# Shaping a minibinder against a carboxymuconolactone decarboxylase family protein

Let's begin with the surface our binder covers. The target, a carboxymuconolactone decarboxylase family protein from Actinomycetes, presents a mostly helical face and an adjoining loop, with hydrophobic side chains interspersed among polar and charged ones. Across it lies a helical minibinder of 93 residues.

Here is the target: MVAFAYGDIYSGDTLSPAQRQLVTLGILAALGGCEAQLEFHLNTSLNVGLTPAEIIEALTQSAVYCGFPRALNAVFEAKRVFAERGLLPLENPQHIGLRAE

And here is the starting binder: NEGDTPAEKIARMIRNLGKVLRRATRKIFEWLRSGDDEEERAELEKIAAAYADPRSFFDFLSDIEDDELDSLDDDELIRAFFRFRREKLGLSD

Computed backbone of the complex, before any changes:
Amino acid sequence: MVAFAYGDIYSGDTLSPAQRQLVTLGILAALGGCEAQLEFHLNTSLNVGLTPAEIIEALTQSAVYCGFPRALNAVFEAKRVFAERGLLPLENPQHIGLRAE
Amino acid sequence: NEGDTPAEKIARMIRNLGKVLRRATRKIFEWLRSGDDEEERAELEKIAAAYADPRSFFDFLSDIEDDELDSLDDDELIRAFFRFRREKLGLSD
């Protein structure tokens, strides 16, 4: 009953790894002063398939709840990580996944 | 504002929040596309400093009319927010 066993394990993990990273990024941005942890999780976020556009939108969304200065600091850290990974300059990204308002 | 129910204020805040988020996200992507444009970075830092207090910002977004927000550029919006803080909340800049 492999499908049933995987179904039980998978249903216990409702959030995907990418979704969990978005939550983590928002929290680290809001806390501030977590540059090493933020750098680690920015890289992890890219490794699990989050795009730079998705990461920036998550950090920017946190601004309205934690204040824009901490969100902008997190965006500056994301820029450094994107540069190290050869991802800059960004194309003009579509925010299709975040256009639900 | 006068006559507004709590539900109407919340709905306005949500709509205005979406507008502000789209404007901020667009500016950040423009900066990331330009590389090291110092003027764009300075504009982001000015906006961030102005909107540092999320609680008063939520109150502002629930108060400002949709049409008024749509008509204001970023500098005008910041001035409207600081006026709101002083006049409606008794807060300093």

We compare each candidate with the best design so far, which we call the template. Every structure and outcome is computed, and none has been confirmed by experiment.

## 1. L21Y

We start in the binder's first helix, putting tyrosine in place of Leu21, which rests against the target's Thr60, Gln61 and Val64. The calculation disfavors this candidate. Tyrosine keeps those neighbors and adds a hydrogen bond to target Glu57, while target Phe68 loses binder Phe57 and gains binder Ala24. Perhaps that rearrangement costs more than the hydrogen bond returns.

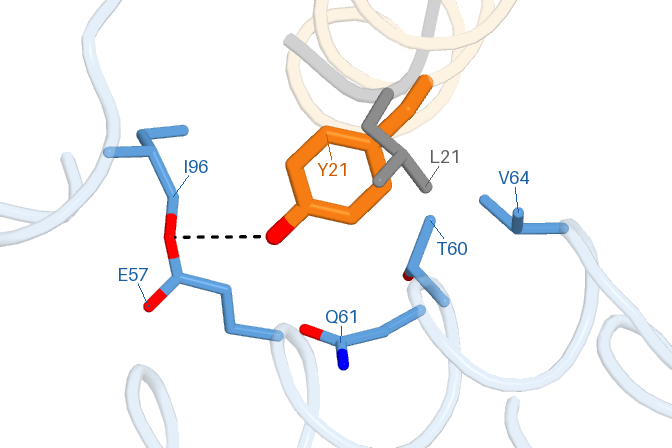
L21Y is shown with the old side chain gray, the new one orange, and target residues including Glu57, Thr60, Gln61 and Val64 blue. Each close-up shows one of several predicted models, with close polar atoms joined by dashes; a bond that most other predictions lack is treated as absent in the text.

## 2. L32M

Farther along that helix, Leu32 touches the target's Ile56, Lys79 and Leu90. With methionine here, the calculation shows no preference, and the template stays. The flexible chain also reaches target Phe82 and Leu88, so touching more residues does not necessarily improve a design.

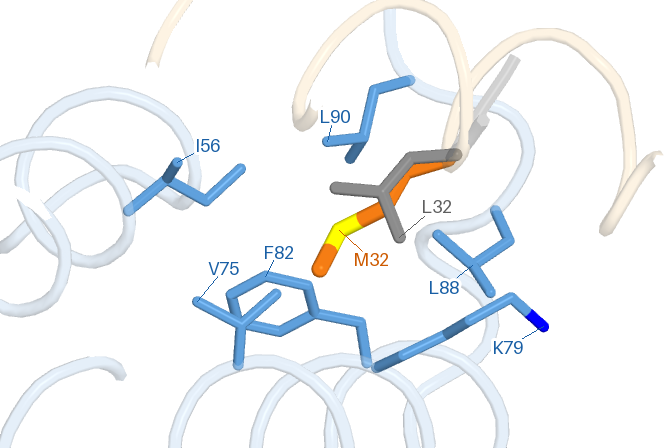
L32M appears among target Ile56, Lys79, Phe82, Leu88 and Leu90.

## 3. L44V

In the binder's second helix, Leu44 meets target Leu72, and we shorten it to valine. This change is disfavored. There is no reliable placement from which to read new contacts. Valine's shorter reach and weaker taste for helices are both plausible causes.

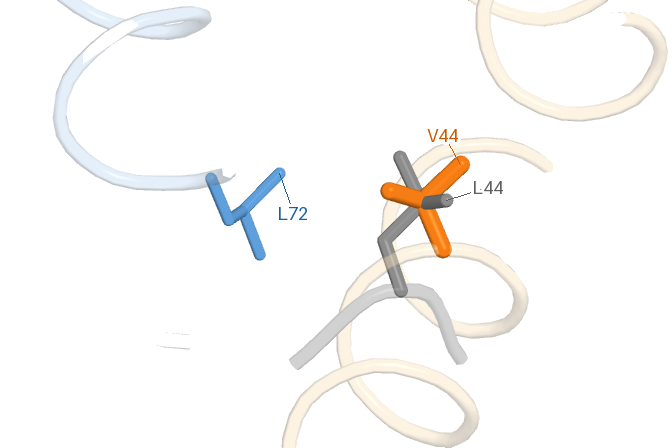
L44V is shown beside target Leu72.

## 4. R22K

Binder Arg22, in the first helix, has no consistent partner on the target. Exchanging it for lysine is neither favored nor disfavored, so we keep arginine. Lysine finds no regular partner either, and a swap that preserves charge away from the contacts presumably alters little.

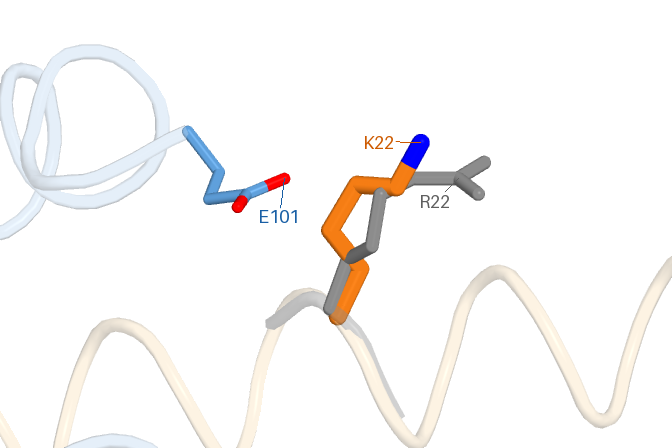
R22K is drawn with target Glu101.

## 5. R33H

Histidine now replaces Arg33, which ends the binder's first helix and only grazes the target loop from Pro89 to Asn92. The calculation is indifferent, and the template stands. Histidine lies against target Asn92 and hydrogen-bonds to the backbone of target Leu90. Such a bond may simply repay the cost of giving up water.

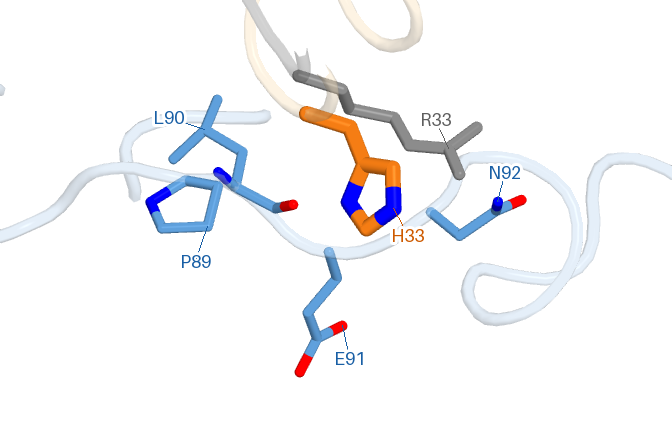
R33H sits beside target Pro89, Leu90, Glu91 and Asn92.

## 6. P54W

Pro54, in the binder's third helix, nestles against the target's Tyr65, Cys66 and Gly67. What happens with tryptophan? It is disfavored by the calculation. The modelled complex is too uncertain to interpret, but we might infer that so large a ring lacks room this close to the target's backbone.

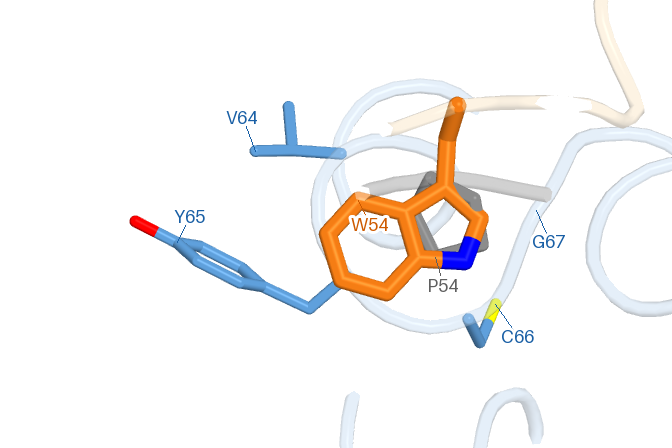
P54W is shown with target Val64, Tyr65, Cys66 and Gly67.

## 7. I28V and L32F

This candidate pairs changes in the binder's first helix. Ile28, touching target Ile56 and Val75, becomes valine, and Leu32, touching target Ile56, Lys79 and Leu90, becomes phenylalanine. The pair comes out about level with the template and is not carried forward.

Both positions keep their partners. Valine adds target Thr60, while phenylalanine adds target Val75, Ala78, Phe82 and Leu88, plus a hydrogen bond between its backbone and that of target Leu90. Both changes could be harmless, or their effects could cancel.

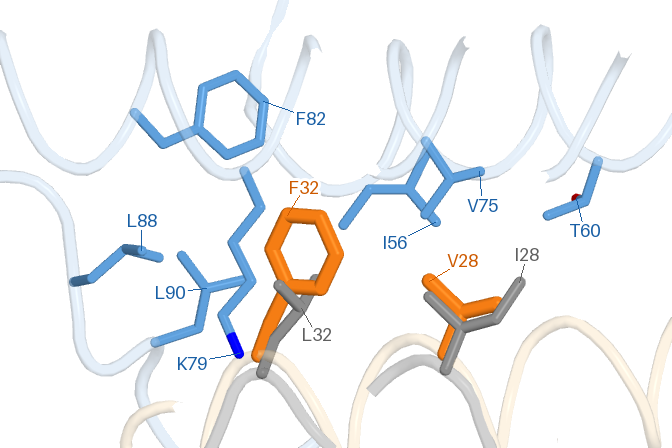
I28V and L32F appear among target Ile56, Thr60, Val75, Lys79, Phe82, Leu88 and Leu90.

## 8. L17A

Earlier in the binder's first helix, Leu17 leans on target Val64, and we trim it to alanine. The calculation strongly favors this candidate, which becomes the template.

Alanine still touches Val64. Elsewhere, binder Ile47 picks up target Phe68, and binder Glu45 lets go of target Leu72 and Phe76. These contacts alone don't explain so large a gain. One reading is that leucine crowds the site, whereas a methyl group lets the helices settle.

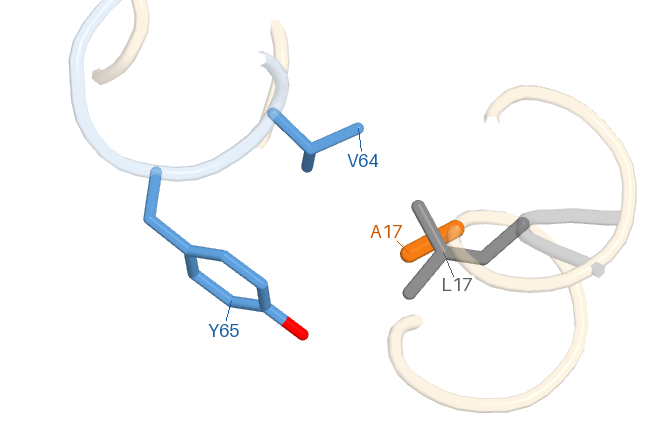
L17A is shown near target Val64 and Tyr65.

## 9. R41D

Arg41, in the binder's second helix, lies against target Phe76. Aspartate in its place is disfavored. The short acid makes no lasting contact, and packing also disappears between binder Asp36 and target Lys79, and between binder Leu44 and target Leu72. A long, positive side chain probably suits the aromatic ring better than a short, negative one.

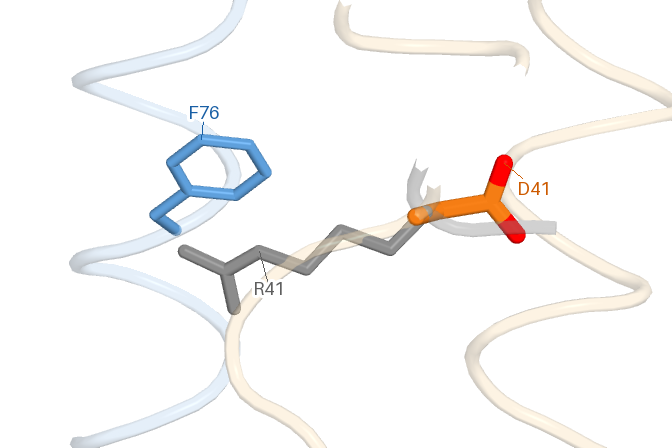
R41D is drawn beside target Phe76.

## 10. L32E and R41E

Here glutamate replaces both binder Leu32, which contacts target Ile56, Lys79 and Leu90, and binder Arg41, which contacts target Phe76. The calculation strongly disfavors the combination. It yields no trustworthy arrangement, and we cannot divide the blame. Burying a charge among hydrophobic groups is a likely penalty, as is removing arginine from the ring.

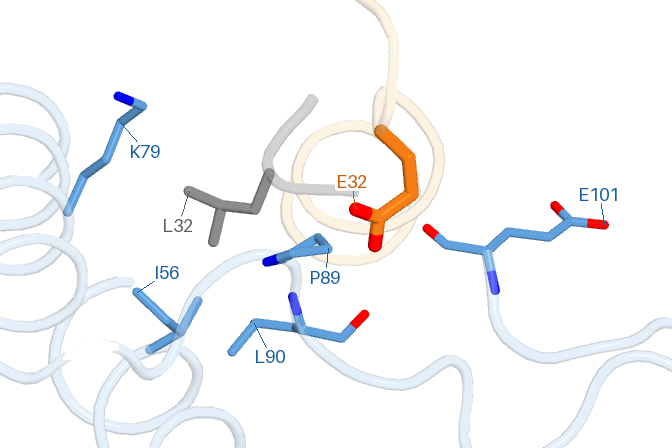
L32E, with the variant laid onto the earlier design's pose, appears near target Ile56, Lys79, Pro89 and Leu90.

## 11. A52L

At the end of the binder's second helix, Ala52 touches target Pro69. Enlarging it to leucine is heavily disfavored. Leucine still meets only Pro69, while target Leu72 trades binder Leu44 for binder Ile28. The extra bulk may wedge the second helix away from its seat.

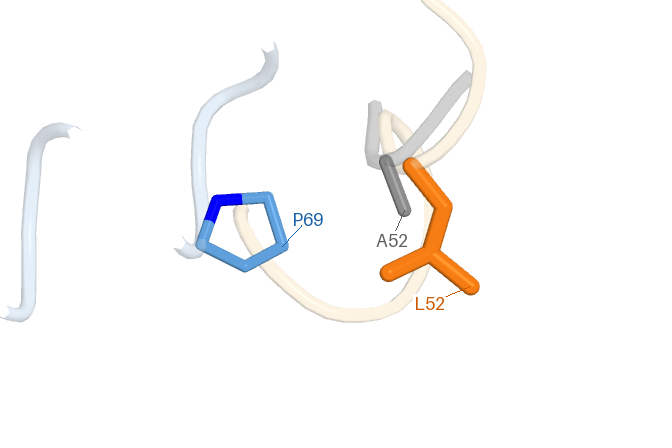
A52L is shown against target Pro69.

## 12. A24F

Ala24, in the middle of the binder's first helix, touches target Phe68 in this template, and we make it phenylalanine. This candidate is favored by the calculation, so the template now carries L17A and A24F.

The ring spans the target's Thr60, Phe68 and Leu72, suggesting that it fills space alanine leaves empty. Thr60 gives up binder Leu21 and Ile28 but gains a hydrogen bond from binder Thr25. The backbones of binder Leu32 and target Leu90 also form a hydrogen bond.

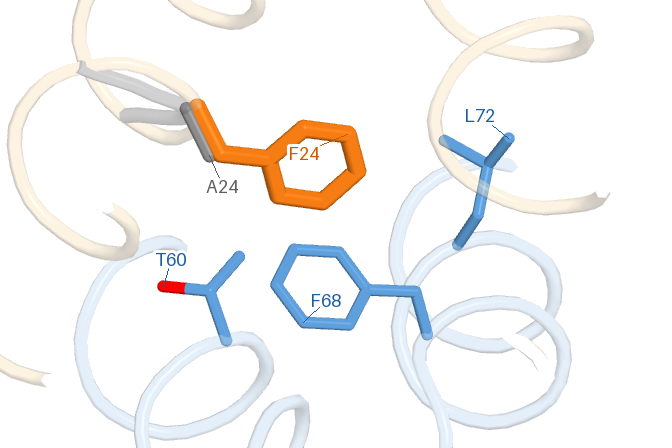
A24F appears among target Thr60, Phe68 and Leu72.

## 13. L21W

We return to binder Leu21, now touching just target Val64, and try tryptophan. The calculation leans neither way, and leucine stays. Tryptophan instead lies on target Glu57 and Thr60, hydrogen-bonding to the threonine's backbone and side chain, while binder Ile28 loses target Ile56. Gains and losses may balance. Size alone therefore seems a poor explanation for the tyrosine result, although the templates differ.

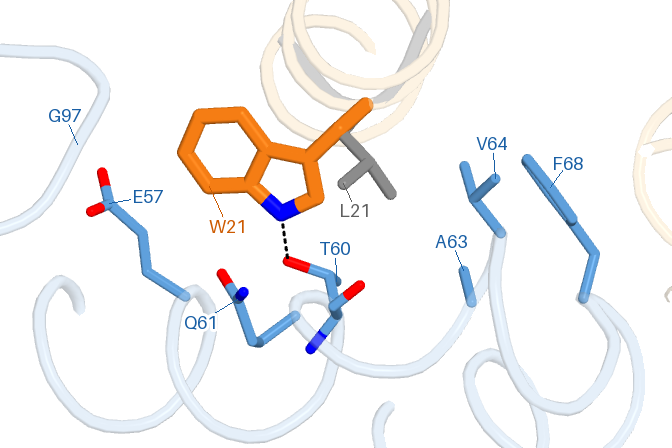
L21W is drawn with target residues including Glu57, Thr60, Gln61 and Val64.

## 14. R33F

Binder Arg33 now rests on the target's Leu90 and Pro93. When phenylalanine takes over, the candidate is disfavored. The ring contacts target Leu90, Glu91 and Asn92, but binder Leu32 loses both target Leu88 and its backbone hydrogen bond to Leu90. Since histidine is tolerated on an earlier template, this loop may prefer a polar neighbor.

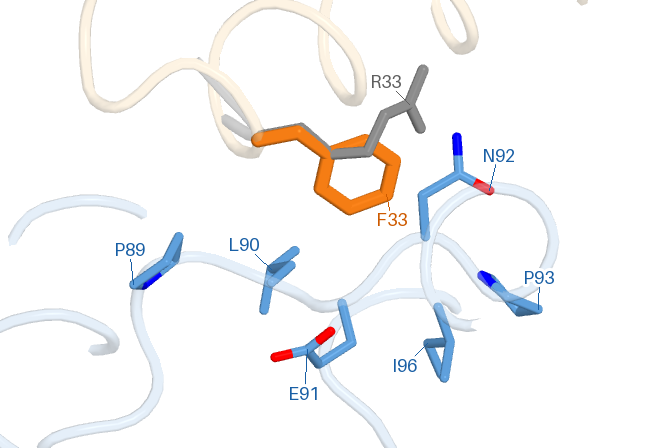
R33F lies beside the target loop from Pro89 to Pro93.

## 15. I28L

Binder Ile28, against target Ile56 and Val75, becomes its isomer, leucine. The calculation disfavors the swap. Leucine keeps Val75 but exchanges Ile56 for target Thr60, and binder Phe24 loses target Leu72. Branching near the backbone may fit best here. Valine shares that shape, though we see it tolerated only alongside L32F.

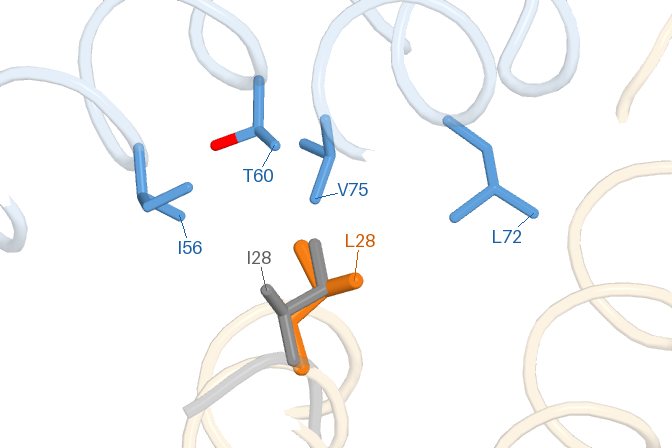
I28L is shown among target Ile56, Thr60, Leu72 and Val75.

## 16. F29L and F58Q

In the binder's first helix, Phe29, which touches target Ala53, Ile56 and Leu90, becomes leucine. In the third, Phe58, which touches target Val64 and Tyr65, becomes glutamine. Together they are favored, and both join the template.

Leucine retains Ala53 and Ile56, while glutamine stays against Tyr65 and hydrogen-bonds to the backbone of Val64. Binder Leu32 also gains target Phe82. The benefit could come from the new bond, the smaller hydrophobic group, or both, since neither change is tested alone.

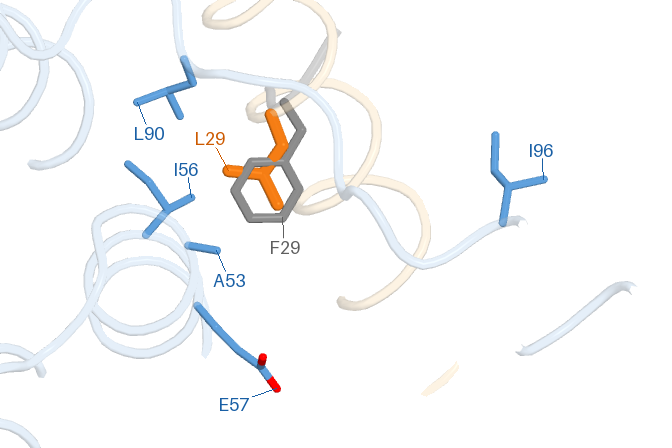
F29L appears with target Ala53, Ile56, Glu57 and Leu90.

## 17. P54G

Glycine now replaces binder Pro54, removing the ring that meets target Tyr65, Cys66 and Gly67. The calculation rates the two designs about equally, so proline remains. Glycine merely brushes target Val64, Tyr65 and Gly67. Taken with the tryptophan result, this suggests that staying small matters more here than proline's own packing.

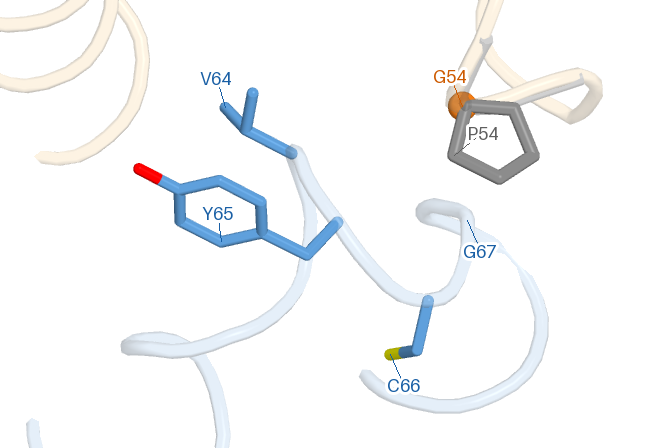
P54G is drawn beside target Val64, Tyr65, Cys66 and Gly67.

## What this target asks of a binder

The best design overall carries L17A, A24F, F29L and F58Q. The calculation strongly favors it over the start and predicts its interface with confidence.

Here is its sequence: NEGDTPAEKIARMIRNAGKVLRRFTRKILEWLRSGDDEEERAELEKIAAAYADPRSFQDFLSDIEDDELDSLDDDELIRAFFRFRREKLGLSD

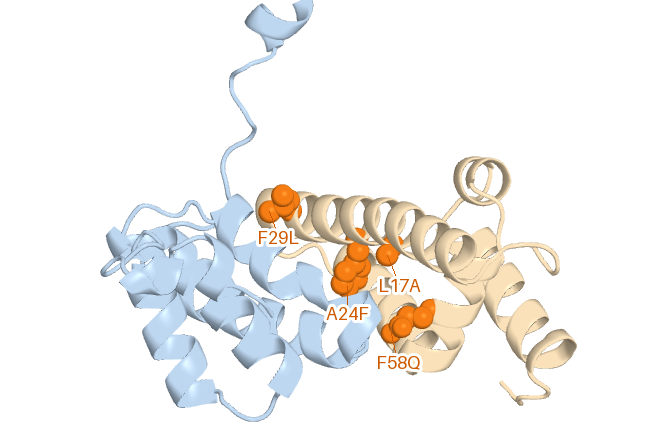
The whole final complex shows the target in pale blue, the binder in pale orange, and side chains that differ from the start as orange spheres.

So what should we take away? The predictions favor a hydrophobic first helix with side chains sized to their sites. On the binder, that means a small Ala17 against target Val64, an aromatic Phe24 across target Phe68 and Leu72, and a branched Ile28 between target Ile56 and Val75. Binder position 32 accepts leucine or methionine, and phenylalanine when paired with I28V.

In the binder's second helix, they favor Arg41 on target Phe76, Leu44 on target Leu72 and a small Ala52 on target Pro69. Binder Leu29 and Gln58 are supported as a pair. The model also places binder Trp31 on target Phe76, joins binder Asp36 to target Lys79 by a salt bridge, and links the backbones of binder Tyr51 and target Phe68, though no candidate changes those binder residues.

The predictions discourage bulk at binder positions 52 and 54, tyrosine at 21, leucine at 28, phenylalanine at 33, valine at 44, aspartate at 41, and paired glutamates at 32 and 41. Above all, they appear to favor a good fit along the helices over simply adding contacts or hydrogen bonds.